Designing a nanobody against a fibronectin type III domain-containing protein

The target is a fibronectin type III domain-containing protein from Flavobacteriaceae: MRKLFYFMLVGLMLNCSSSNDDDNNSDNNTPIDEETCQTPQALSASVSSNLVTISWYDGNGSDLFNIEYGPLGFTLGNGTTINSSETYKDLIGLPSETTYDFYVRANCGGTETSEWAGPHSFVTD

The starting nanobody, numbered sequentially along its chain, is: QVQLVESGGGLVQAGGSLRLSCAASGSVPNVNWRGWYRQAPGKQRELVAAIETDGSIYYADSVKGRFTLSRDNAKNTVYLQMNSLKPEDTAVYYCNVDAYDSYWGQGTQVTVSS

A model of the two together, with the target as the first chain:
């Protein structure tokens, strides 16, 4: 609906539009749809006793997410890697009173993954 | 590669007890912890109890003092002893192995009537 209105306004420009804009960071020239592998949003952590629940919003309907976490400021690639089939993951047994970062990305089918979202910091109890 | 088989669910009156079992076949390297989740209708699945490799045990606040998690390493099985059951404990209970990937059982229904 919103993209349809934009399409009407940009219709003359799209006739002259090059596919170069599509090359930069868009894999389609249609309204945003479920075929785009969107990066997770709204990263959050809930901390209660020894349980940390990290969570995110997924706009893709994905059933697989890659997660990496580590001490505050760790370099992506050097942390602890885990997966989740949900838009959350429970972590237990982390050292208390310690600051962590986590990153998450969506898997959108086949070999397609989103960019990594994060870091998002949390402090354990 | 690994399969988890739950058993022990059922219908019980409030104040009663049940014991859930989860036997694992196969092996999973680098297990972080094993335990039980539950999911009530219309709610998000929640971690109920978990045992880490070093034997440390987590319990959700809602079940502390009533539920006891234990393991038998020789049988590759974890148990959840559920005492003083309440209607609020009604849910599908899933056993879980947390490693690089999560492994799940198919779930066993626990229903606590008032």
């Amino acid at each position: 609906m919103r993209k349809l209105f934009y399409f009407m306004l940009v219709g003359l420009m799209l006739n002259c539009s090059s596919s170069n804009d599509d090359d930069n960071n868009s894999d389609n020239n249609t309204p945003i749809d479920e075929e785009t592998c969107q990066t997770p949003q709204a990263l959050s952590a809930s901390v209660s006793s020894n349980l940390v629940t990290i969570s995110w919003y997924d706009g893709n309907g994905s059933d697989l997410f890659n997660i990496e976490y580590g001490p505050l400021g760790f370099t992506l690639g050097n942390g602890t890697t885990i997966n989740s089939s949900e838009t959350y993951k429970d972590l237990i047994g982390l050292p208390s009173e310690t600051t962590y970062d986590f990153y998450v990305r969506a898997n959108c089918g086949g070999t397609e993954t989103s960019e990594w979202a994060g870091p998002h910091s949390f402090v354990t109890d | 590669q690994v399969q988890l088989v739950e058993s022990g669910g059922g219908l019980v009156q409030a104040g009663g007890s049940l014991r859930l079992s989860c036997a694992a076949s196969g092996s999973v390297p680098n297990v972080n912890w094993r335990g039980w989740y539950r999911q009530a209708p219309g709610k998000q699945r929640e971690l109920v109890a978990a045992i880490e490799t070093d034997g440390s045990i987590y319990y959700a606040d809602s079940v502390k003092g009533r539920f006891t998690l234990s393991r038998d390493n020789a049988k590759n099985t974890v148990y959840l002893q559920m005492n003083s059951l309440k209607p609020e404990d009604t849910a599908v209970y899933y056993c879980n192995v947390d490693a690089y990937d999560s492994y799940w059982g198919q779930g066993t229904q626990v229903t606590v009537s008032s």

Every structure and binding outcome here comes from prediction, and none has been measured.

1. The mutation Y100V falls in the nanobody's CDR3, where Tyr100 lies against the target's Thr81, Ile82 and Asn83 and makes a backbone-to-backbone hydrogen bond with Asn83. Predicted binding is improved, and this mutant becomes the current lead. Val100 keeps the hydrogen bond but gives up the ring's packing. Valine favors an extended backbone, so it may support pairing with the target strand, which seems to matter more here than side-chain bulk.

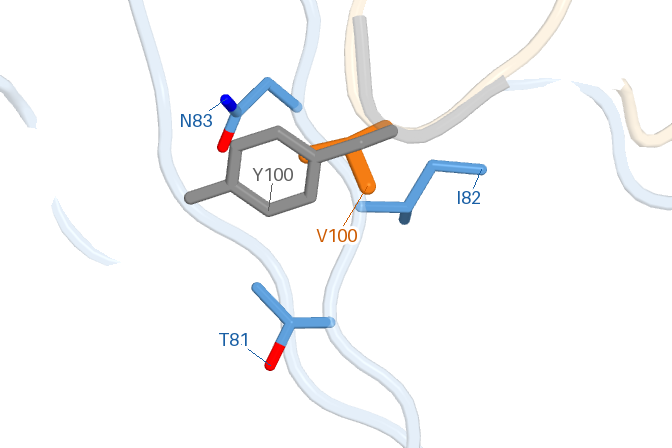
Y100V beside the target's Thr81, Ile82 and Asn83, with the old side chain in gray, the new one in orange and target residues in blue. Throughout, dashed lines are the polar contacts of just the one model drawn; the text follows the consensus of the predictions, so the two can differ.

2. In CDR2, A50V enlarges an alanine that only grazes the target's Ile92. Predicted binding is sharply reduced, so Ala50 stays. The mutant has no reliable placement on the target. There may be too little room here for two more methyl groups.

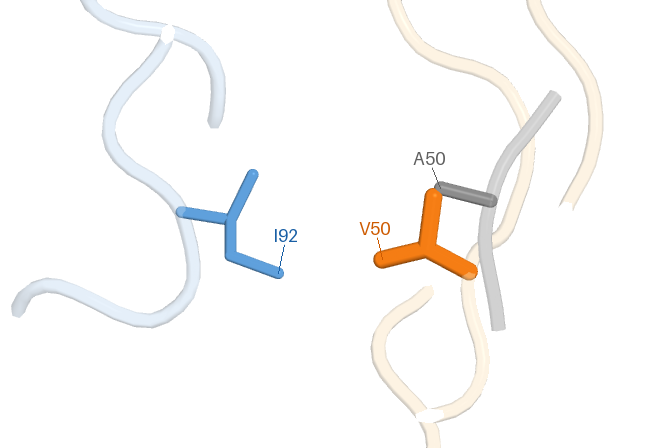
A50V near the target's Ile92.

3. W33Y changes a CDR1 tryptophan that rests on the target's Ile92. With tyrosine, predicted binding is improved, and the current lead now carries Tyr33 and Val100. Tyr33 still covers Ile92, and framework Arg45 gains a salt bridge to the target's Glu86. The smaller ring may let the nanobody settle more comfortably against the target.

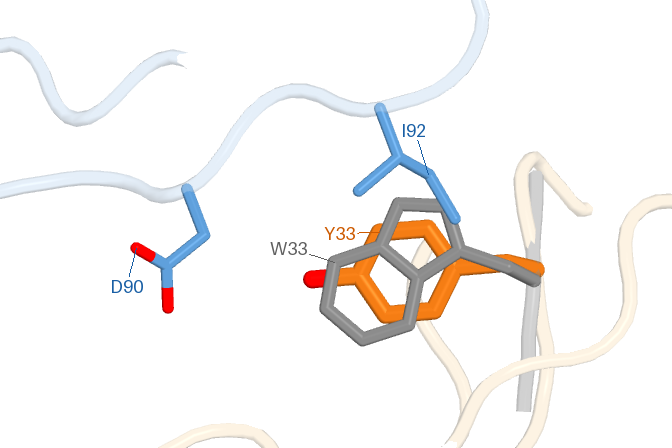
W33Y with the target's Asp90 and Ile92.

4. Y58F removes the hydroxyl from a CDR2 tyrosine that contacts the target's Leu51 and Ile92. Predicted binding is greatly reduced, and the current lead is kept. Phe58 holds on to Leu51 but loses Ile92, and the nanobody's Arg45 loses its salt bridge. Since Tyr58 shows no hydrogen bond to the target, the contacts do not readily explain why the hydroxyl matters so much.

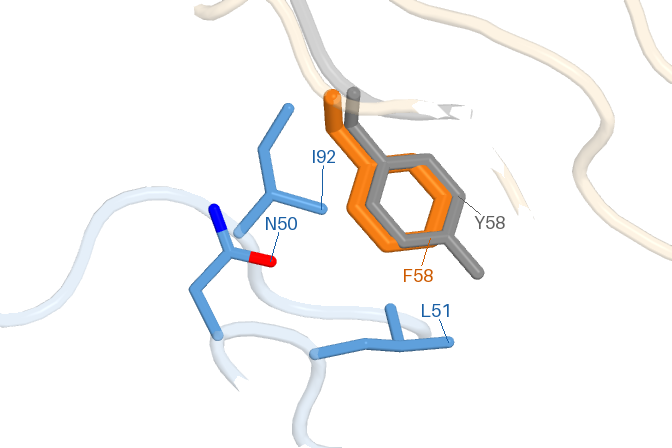
Y58F with the target's Asn50, Leu51 and Ile92.

5. Y33F makes the same chemical change in CDR1, where Tyr33 sits on the target's Ile92. Predicted binding is essentially unchanged, and Tyr33 is retained. Phe33 meets Ile92 too, which suggests that the ring does the work at this position and the hydroxyl adds little.

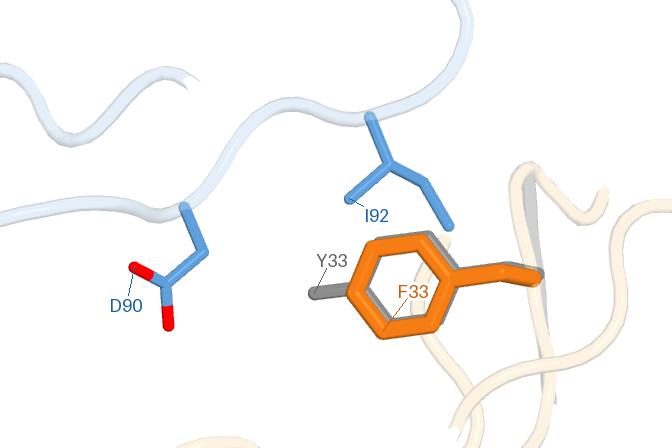
Y33F with the target's Asp90 and Ile92.

6. Y33V trades that ring on the target's Ile92 for a short, branched side chain. Predicted binding is reduced by a wide margin, and the mutant is dropped. No dependable bound pose emerges. Being hydrophobic is apparently not enough, and valine probably lacks the reach and flat face needed to cover Ile92.

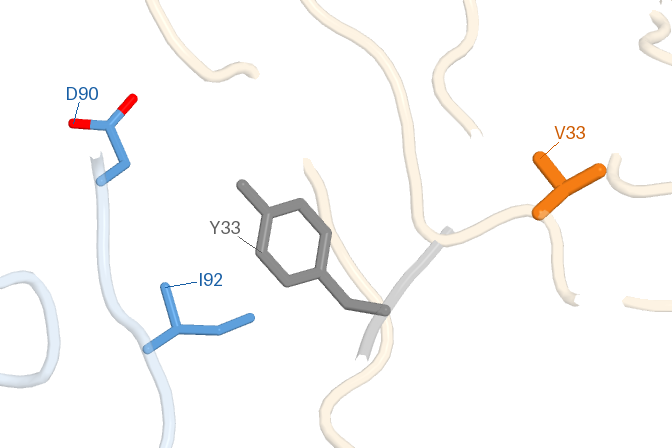
Y33V laid onto the current lead's pose, with the target's Asp90 and Ile92.

7. In CDR3, S102D puts a negative charge in place of a serine that hydrogen-bonds to the target's Lys89. This leaves predicted binding about unchanged, so Ser102 stays. Asp102 does not pair with the lysine, but lies against the target's Ser84 and hydrogen-bonds to Ser85, including its backbone. The nanobody's Tyr33 gains a hydrogen bond to the backbone of the target's Asp90, and Tyr37 gains packing on the same residue, while Gln44 leaves the target's Tyr88. The gains and losses seem to cancel.

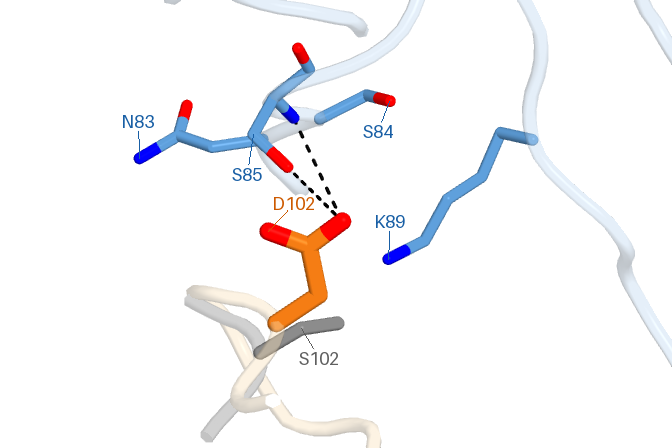
S102D with the target's Asn83, Ser84, Ser85 and Lys89.

8. A99M lengthens a CDR3 alanine that lightly brushes the target's Ile82. Predicted binding is strongly reduced, and Ala99 is kept. The mutant cannot be placed on the target with confidence. With no trustworthy structure, one can only guess that methionine disturbs the loop next to Val100's backbone hydrogen bond.

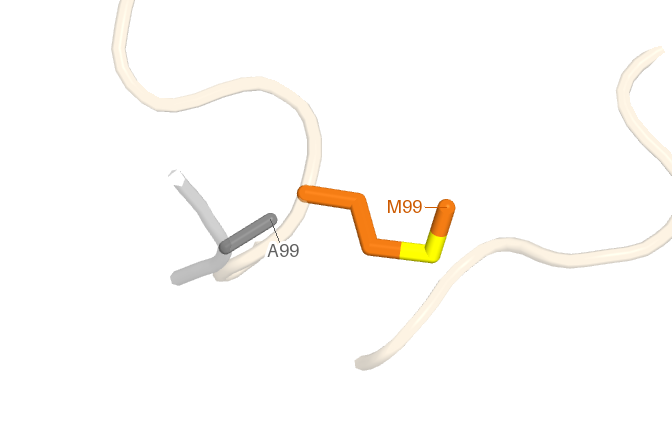
A99M laid onto the current lead's pose, with no target residue close enough to be drawn.

9. Y33R replaces the ring on the target's Ile92 with a long, positively charged side chain. The result is that predicted binding is severely reduced, and the current lead stands. Arg33 leaves Ile92 to lie on the target's Asp90 and hydrogen-bond to its backbone, while the nanobody's Gln44 loses the target's Tyr88. The arginine also comes close to the target's Lys89. Charge repulsion and the lost ring probably outweigh the new hydrogen bond.

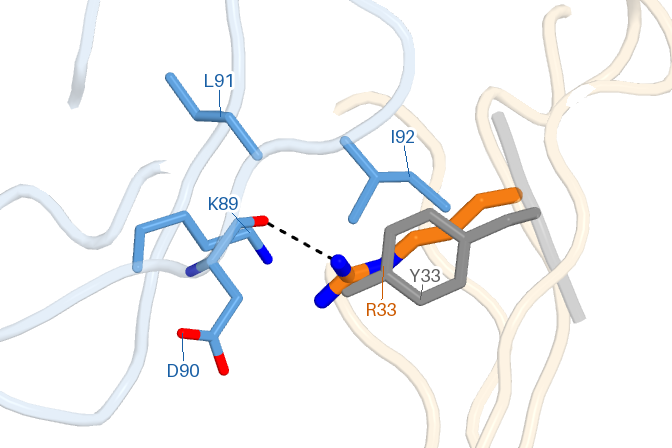
Y33R with the target's Lys89, Asp90, Leu91 and Ile92.

10. R34M alters a CDR1 arginine that has no consistent contact with the target. Predicted binding is greatly reduced, so Arg34 remains. Met34 has no consistent contact either, yet the nanobody shifts on the target. Direct contacts cannot account for this, but Arg34 may help hold the neighboring Tyr33 and the binding loops in shape.

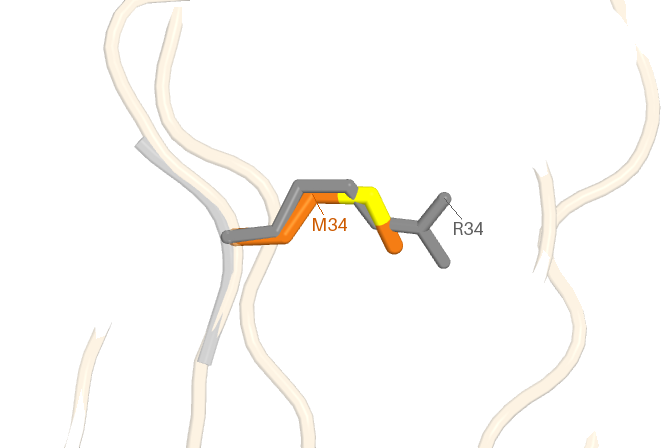
R34M with the old binder laid onto the new pose and no target residue close enough to be drawn.

11. Y58A strips away the CDR2 ring that touches the target's Leu51 and Ile92. Predicted binding is reduced, and Tyr58 is kept. Ala58 only skims the target's Asn50 and Gly93, and the pose moves. The nanobody's Asn32 now meets the target's Ile82, Ala99 makes a backbone hydrogen bond to Lys89, and Arg45 switches from Glu86 to Asp90. Gln44 loses the target's Tyr88, and Val100 loses its backbone bond with Asn83. The ring probably helps fix the nanobody's position, and the new contacts appear not to make up for the old.

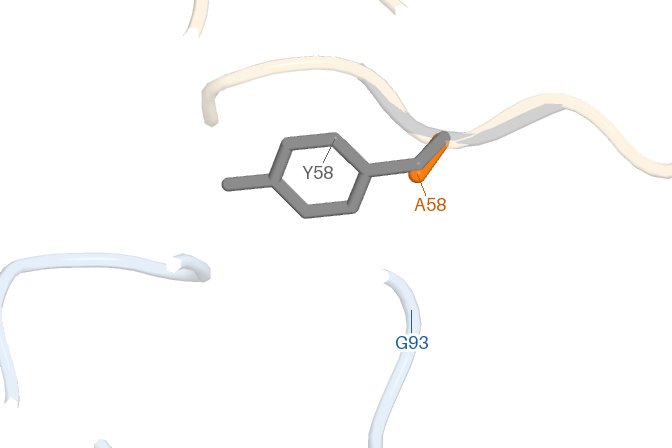
Y58A near the target's Gly93, with the old binder laid onto the new pose.

12. In CDR2, E52L replaces a glutamate that presses against the target's Ile92. Predicted binding is improved, and Leu52 joins Tyr33 and Val100 in the current lead. Leucine touches the same target residue, so the likely gain lies in the chemistry. A hydrocarbon side chain suits isoleucine and avoids the cost of partly shielding a carboxylate from water.

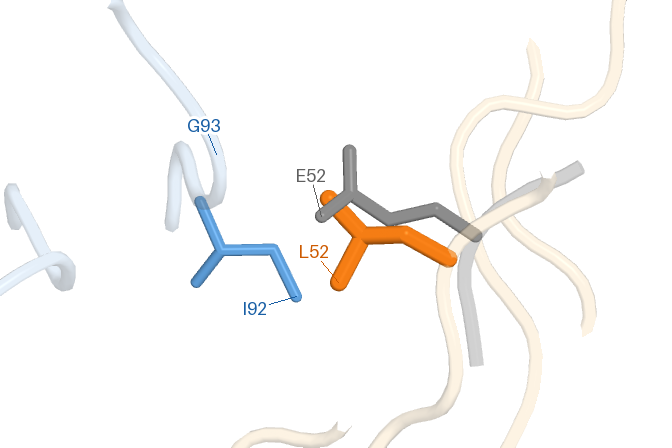
E52L with the target's Ile92 and Gly93.

13. Y58F is now made with Leu52 present, in a design where Tyr58 contacts only the target's Leu51. Predicted binding is practically unchanged, and the current lead keeps tyrosine. Phe58 preserves the Leu51 contact. The same mutation was very costly alongside Glu52, so the need for the hydroxyl appears to depend on position 52. A result obtained in one sequence need not carry over to another.

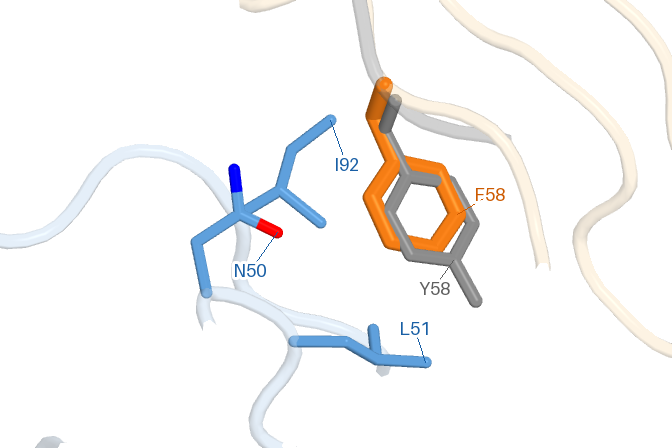
Y58F in the Leu52 design, with the target's Asn50, Leu51 and Ile92.

14. D101Q swaps a CDR3 aspartate, hydrogen-bonded to the target's Asn83, for a longer, neutral amide. With glutamine, predicted binding is reduced, so Asp101 stays. Gln101 loses the bond and hardly reaches Asn83. The short carboxylate probably has the length and charge that best suit this partner.

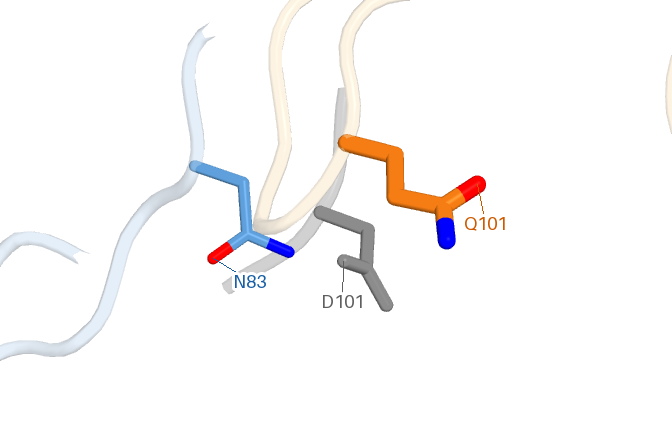
D101Q beside the target's Asn83.

15. Y58N puts a small polar side chain where the tyrosine rests on the target's Leu51. Predicted binding is reduced, and the mutant is set aside. Asn58 touches the target's Ile92 in place of Leu51. Like alanine, it fails to keep the Leu51 contact, which suggests that an aromatic ring is useful for spanning that distance.

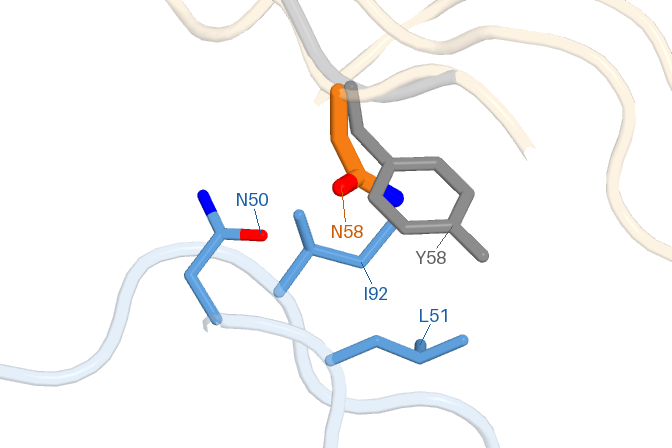
Y58N with the target's Asn50, Leu51 and Ile92.

16. L52W places a large double ring where leucine meets the target's Ile92. Predicted binding is heavily reduced, and Leu52 is retained. Trp52 still contacts Ile92, but the nanobody adopts a different pose. Tryptophan is probably too bulky to share this patch with its neighbors in the original arrangement.

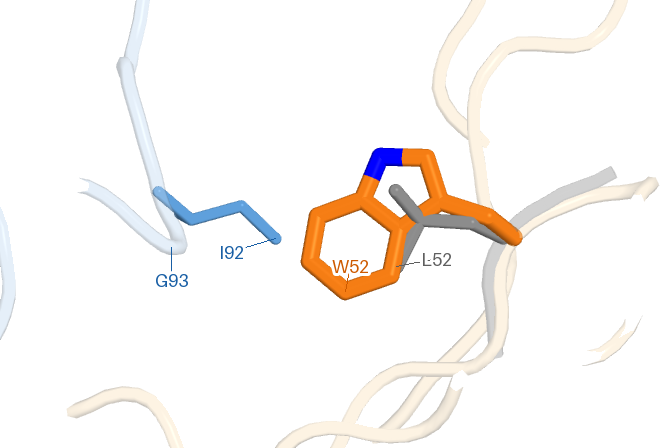
L52W with the target's Ile92 and Gly93, the old binder laid onto the new pose.

17. Y33K exchanges the CDR1 ring on the target's Ile92 for a flexible chain with a positive tip. Predicted binding is reduced, and Tyr33 stays. Lys33 still lies against Ile92, presumably through its methylene groups. These likely cover it less well than a ring does, and the charge may be unwelcome on a hydrophobic patch.

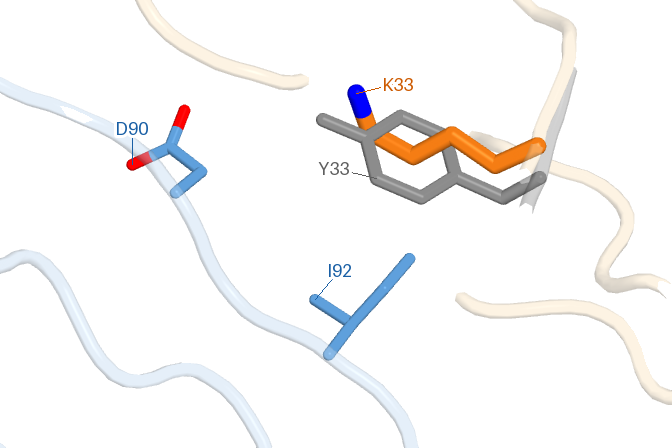
Y33K with the target's Asp90 and Ile92.

The best design overall carries W33Y, E52L and Y100V. Its predicted binding is greatly improved over the start, and its interface is modelled with confidence.

The final sequence is: QVQLVESGGGLVQAGGSLRLSCAASGSVPNVNYRGWYRQAPGKQRELVAAILTDGSIYYADSVKGRFTLSRDNAKNTVYLQMNSLKPEDTAVYYCNVDAVDSYWGQGTQVTVSS

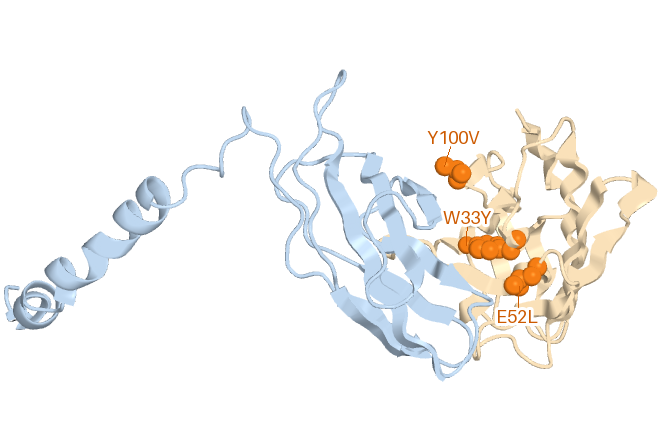
The whole final complex, with the target in pale blue, the nanobody in pale orange and the side chains that differ from the start as orange spheres.

The predictions favor well-fitted hydrophobic cover for the target's Ile92, supplied by the nanobody's Tyr33, Leu47 and Leu52. Position 33 does best with a single aromatic ring, either tyrosine or phenylalanine, and position 52 does better with leucine than with glutamate or tryptophan. Position 58 favors a ring that reaches the target's Leu51. Tyrosine is the safer choice there, as phenylalanine matches it only with Leu52 present.

The rest of the modelled interface is largely polar. In CDR3, the target's Asn83 pairs with the backbone at position 100, where valine is preferred to tyrosine, and with the short carboxylate of Asp101. The target's Lys89 takes a salt bridge from Asp98 and a hydrogen bond from Ser102, although aspartate at 102 does about as well through other partners. In the framework, Tyr37 hydrogen-bonds to the target's Asp90, Gln44 and Arg45 engage Tyr88, and Arg45 also pairs with Glu86. These framework residues, Leu47 and Asp98 were not varied, so their best side chains remain unknown.

The predictions argue against valine or a positive charge at 33, tryptophan at 52, small side chains at 58 and glutamine at 101. They also favor leaving Arg34, Ala50 and Ala99 alone. These three make little or no contact with the target, yet the one replacement tried at each greatly reduces predicted binding.